# Fitting a minibinder to the endoribonuclease YbeY

A phenylalanine presents its aromatic ring from a strand of YbeY, an endoribonuclease from Desulfobacteria, amid a mix of oily and charged side chains. A 63-residue minibinder is modeled against this surface.

Target, possibly one domain of the protein: MEIQIKSVRRIQGLKKELIARMMEKALKDLGCDDSELSILITGDKEIHELNMGYLKRDKPTNVLAFPMNEEGYDVNTLMLGDIVISAETAKREALEMGITLRHRACELLVHGLLHLMGYDHEISEKEEKRMQREEKRLLAVIMED

Starting binder: SLAELFRLIMQAEDNKAYIEFLLRMFFREARREGKDRERLAEELLREATPEQAEIIRRWVRDN

All structures and binding effects here are computed estimates, untested by experiment. Each mutant changes one binder residue and is compared with the reference, the best design so far.

## Helix 2 and the target's strands

The first mutation is F21->I, in the binder's helix 2, where phenylalanine rests on the target's L40, D82 and V84. Next to the reference, this mutant is predicted to bind worse. Isoleucine keeps L40 and D82 but loses V84. Branching close to the backbone may limit its reach, and it also suits helices less well.

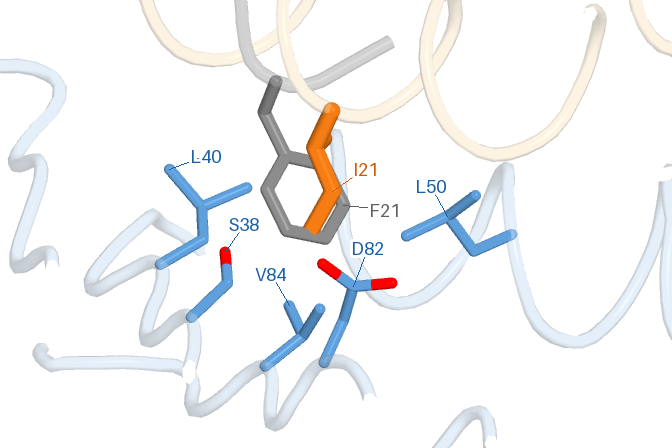
F21->I near the target's L40, D82 and V84, with the old side chain gray, the new one orange and target residues blue. Throughout, dashed lines are the polar contacts of just the one model drawn; only those that persist from model to model count as bonds in the text.

F21->R replaces the same ring with a long, charged side chain. The predicted consequence is a large loss of binding. The mutant finds no reliable placement, probably because burying a charge against the target's L40 and V84 is costly, even with D82 nearby.

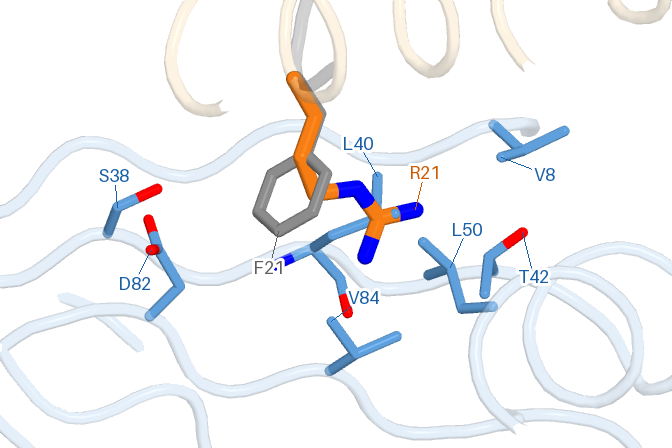
F21->R laid onto the reference pose, near the target's L40, D82 and V84.

E29->G removes a helix 2 side chain that only grazes the target's Y54. With it, the modeled binder appears to hold about as tightly, and the reference stands. Glycine makes no lasting contact, while binder R24 now leans on target Q4. The glutamate seems to contribute little.

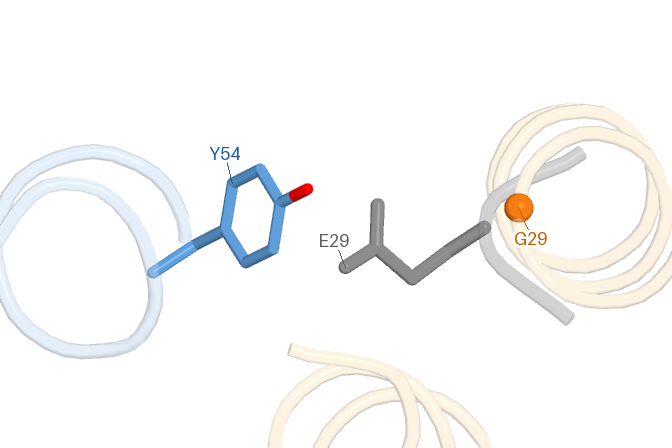
E29->G beside the target's Y54.

F21->L returns to the ring lying on the target's L40, D82 and V84. Of the two designs, the mutant is the better predicted binder, and it becomes the reference. Leucine keeps all these partners, perhaps letting the helix settle more comfortably. Binder R24 switches its hydrogen bond from target Q4 to S38, binder M25 reaches L50, and binder E29 hydrogen-bonds to Y54.

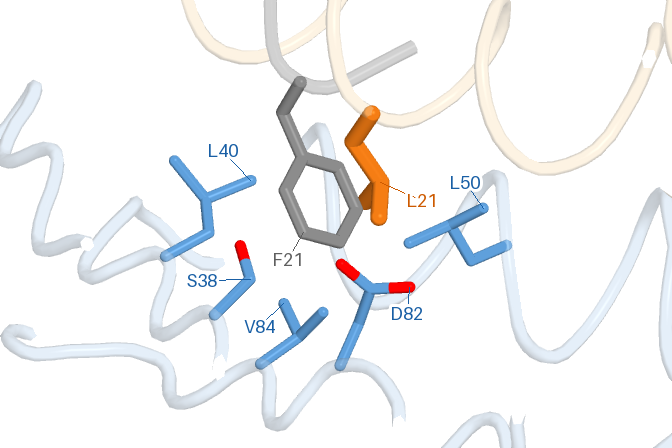
F21->L among the target's S38, L40, L50, D82 and V84.

## The binder's loop and the far end of helix 2

N15->H alters the loop between the helices, where asparagine hydrogen-bonds to the target's E46. The mutant is predicted to roughly preserve affinity and is not kept. Histidine gives up that bond and lies against target V8, suggesting that the bond is replaceable.

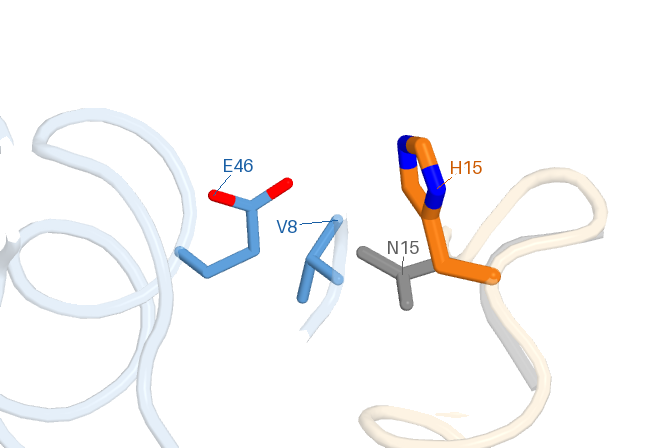
N15->H near the target's V8 and E46.

R28->V shortens a helix 2 residue that touches the target's M68 and forms a salt bridge with D82. The target is expected to find this mutant a looser partner, so R28 stays. Valine still meets M68 but cannot pair with D82, and binder R24 loses its bond to target S38. These polar losses probably account for the decline.

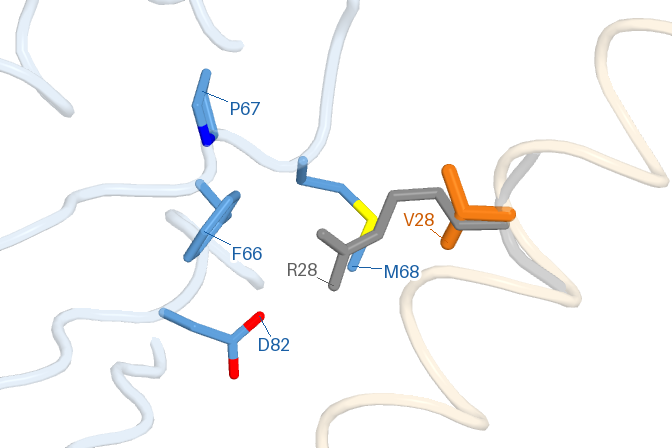
R28->V near the target's F66, M68 and D82.

R31->Y changes a helix 2 residue that now just brushes the target's M68. Next to the reference, the mutant binds about equally well in the model and is set aside. Tyrosine finds no stable partner, so this position appears peripheral.

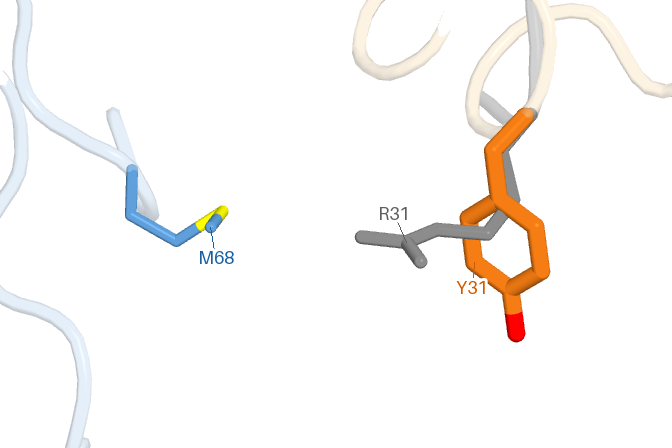
R31->Y beside the target's M68.

## Both helices around the target's L50, Y54 and F66

M25->A trims the helix 2 methionine that lies against the target's L50, Y54 and F66. The computed result is a large loss of binding. No convincing complex forms, presumably because alanine is too small to cover this hydrophobic patch.

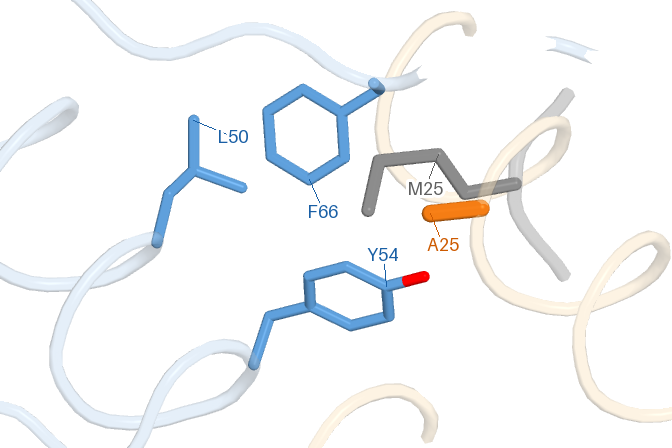
M25->A facing the target's L50, Y54 and F66.

E4->P, near the start of helix 1, replaces a glutamate that forms a salt bridge with the target's K56. With it, the binder is predicted to grip more tightly, and the reference now carries P4 and L21. Proline sits against target Y54, while binder E29 loses its bond to Y54 and approaches the like-charged target E70. Proline is often tolerated in a helix's first turn, and its contact with an aromatic ring may outweigh an exposed salt bridge.

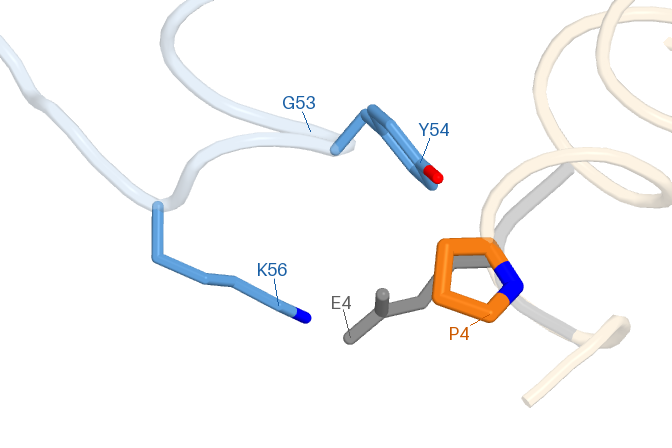
E4->P near the target's G53, Y54 and K56.

Y18->L changes a helix 2 tyrosine that covers the target's E46 and L50 and hydrogen-bonds to E49. Of the two designs, the reference is the better predicted binder. Leucine keeps the packing but has no hydroxyl for E49. Binder L21 and L22 take up contact with L50 as M25 leaves it, and binder P4 and N15 lose their links to Y54 and E46. The tyrosine may therefore help position its neighbors too.

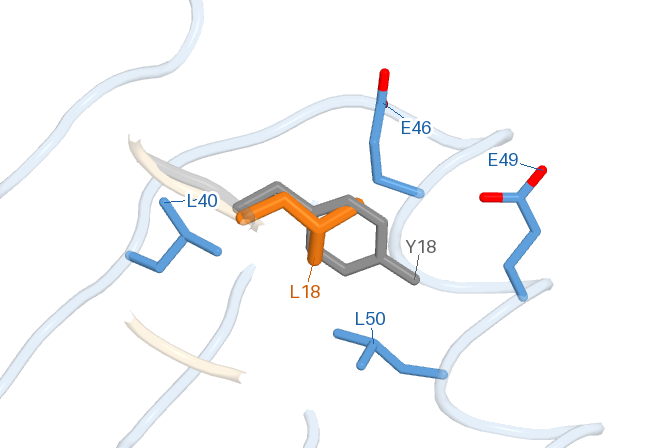
Y18->L near the target's E46, E49 and L50.

M25->L exchanges the flexible side chain on the target's L50, Y54 and F66 for a branched one. This mutant is predicted to enhance affinity and becomes the reference. Leucine's contact narrows to F66, while binder L8 picks up L50. The contacts alone do not explain the gain, though leucine may fit snugly with less flexibility to surrender.

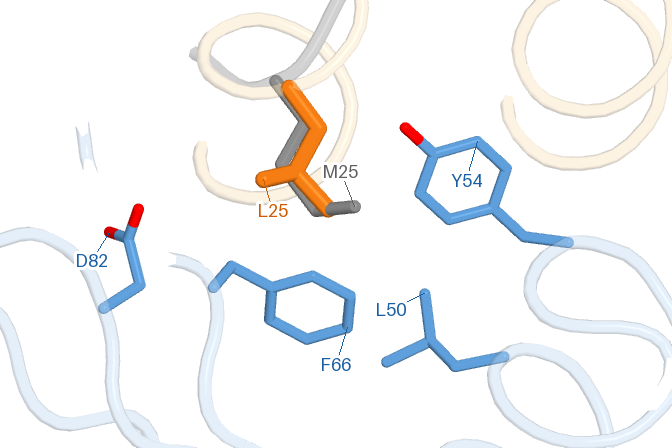
M25->L among the target's L50, Y54, F66 and D82.

L25->R puts a charge where leucine meets the target's F66. The target is expected to find this mutant a far looser partner. The model gives no dependable arrangement, and arginine is probably too long and polar for the space.

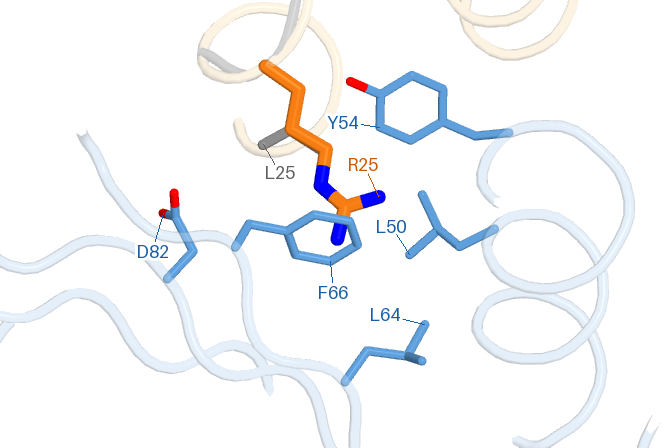
L25->R laid onto the reference pose, near the target's L50, Y54, F66 and D82.

L8->I reshapes a helix 1 residue resting on the target's E49 and L50. Next to the reference, the mutant is predicted to bind about equally well, so L8 remains. Isoleucine touches target G53 instead, and binder N15 loses its bond to E46. This stretch seems to accept either aliphatic shape.

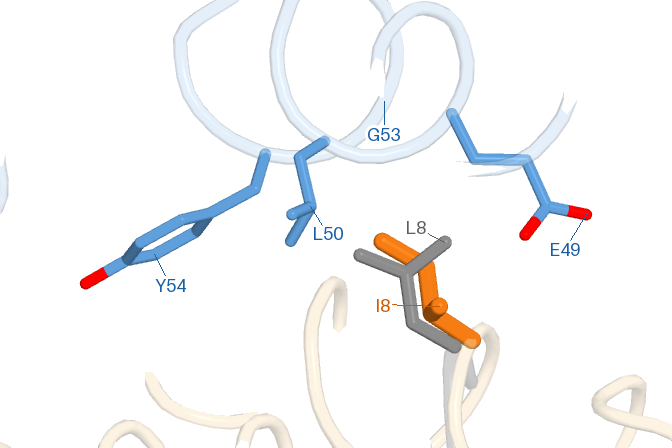
L8->I near the target's E49, L50 and G53.

## The target's F66 patch and V8 loop

L25->F sets an aromatic ring where leucine contacts the target's F66. The predicted consequence is a steep drop in binding. Phenylalanine reaches target Y54, F66 and D82, but binder P4, L8 and L21 lose Y54, L50 and V84, respectively. The rigid ring probably props the surfaces apart, a reminder that one residue can gain contacts at the expense of the whole interface.

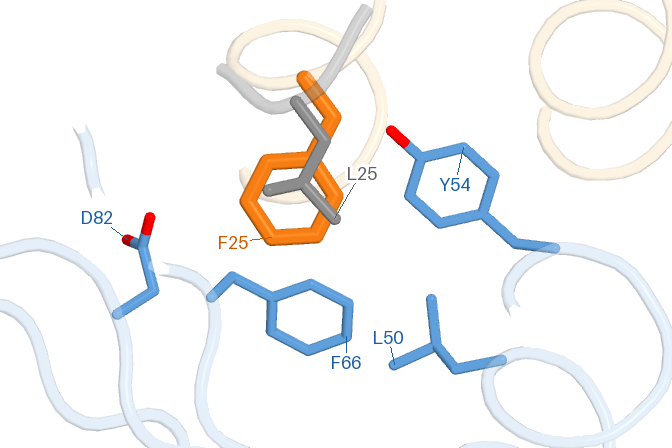
L25->F among the target's L50, Y54, F66 and D82.

N15->F replaces the loop asparagine, which currently touches the target's V8 and hydrogen-bonds to E46. With it, the modeled binder appears to hold far less tightly. Phenylalanine finds no steady partner and the binder shifts: its Y18 gains target V8, L40 and T42, while its P4 and L5 leave Y54. Since histidine lost the E46 bond harmlessly, the larger, nonpolar ring is the likelier cause.

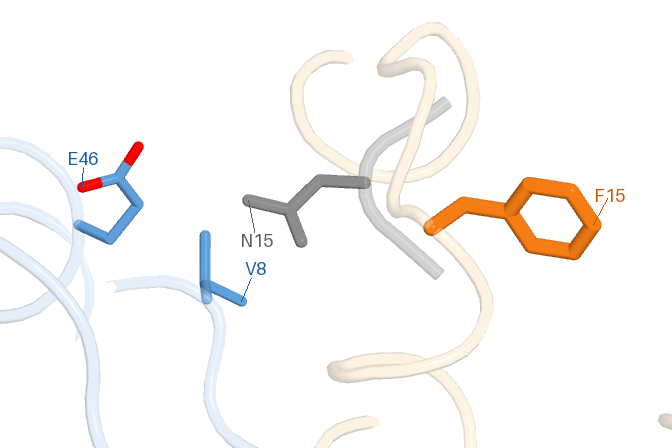
N15->F near the target's V8 and E46.

L25->N swaps the leucine on the target's F66 for a polar residue of similar size. Of the two designs, the reference is by far the better predicted binder. Asparagine still touches F66, and binder R24 gains contact with D82. However, binder L21 loses V84, and binder R28 and R32 lose hydrogen bonds to the target backbone at F66 and P67. Burying an amide against a nonpolar surface probably unsettles the helix's fit.

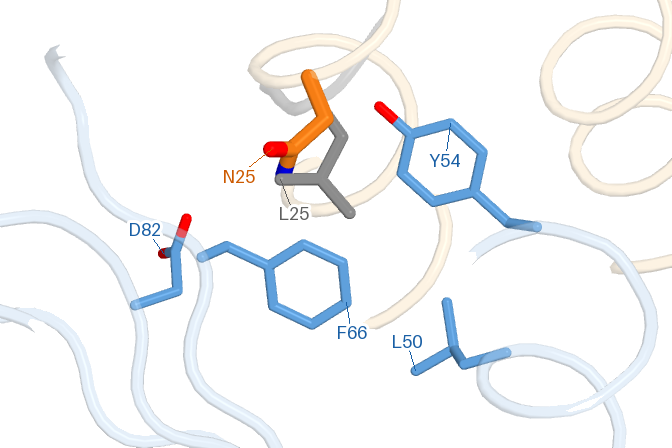
L25->N among the target's L50, Y54, F66 and D82.

## The whole interface

The best design carries E4->P, F21->L and M25->L. It is predicted to bind far better than the starting binder, with a confidently modeled interface.

Final binder: SLAPLFRLIMQAEDNKAYIELLLRLFFREARREGKDRERLAEELLREATPEQAEIIRRWVRDN

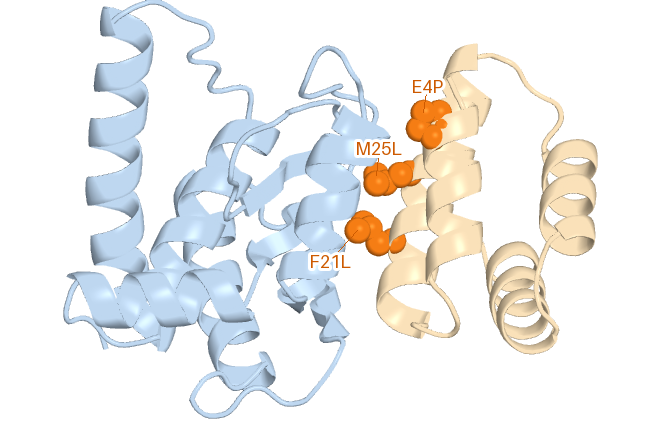
The final complex, with the target pale blue, the binder pale orange and the mutated side chains as orange spheres.

The predictions favor a core of medium-sized hydrophobic side chains: leucine at binder position 21, against the target's L40, D82 and V84, and leucine at 25, against F66. Around that core they favor proline at 4 on the target's Y54, tyrosine at 18 for its hydrogen bond to E49, and arginine at 28 for its salt bridge to D82. In the final model, binder R24 and R32 also pair with the target's D82 and E70, though neither was mutated.

Binder positions 8, 29 and 31 tolerate the substitutions tried, and 15 accepts asparagine or histidine. The predictions disfavor arginine or isoleucine at 21, phenylalanine at 15, and replacements that remove the polar groups at 18 or 28. Position 25 looks especially demanding: keep it nonpolar and about leucine-sized, and avoid tiny, polar, charged or bulky aromatic side chains.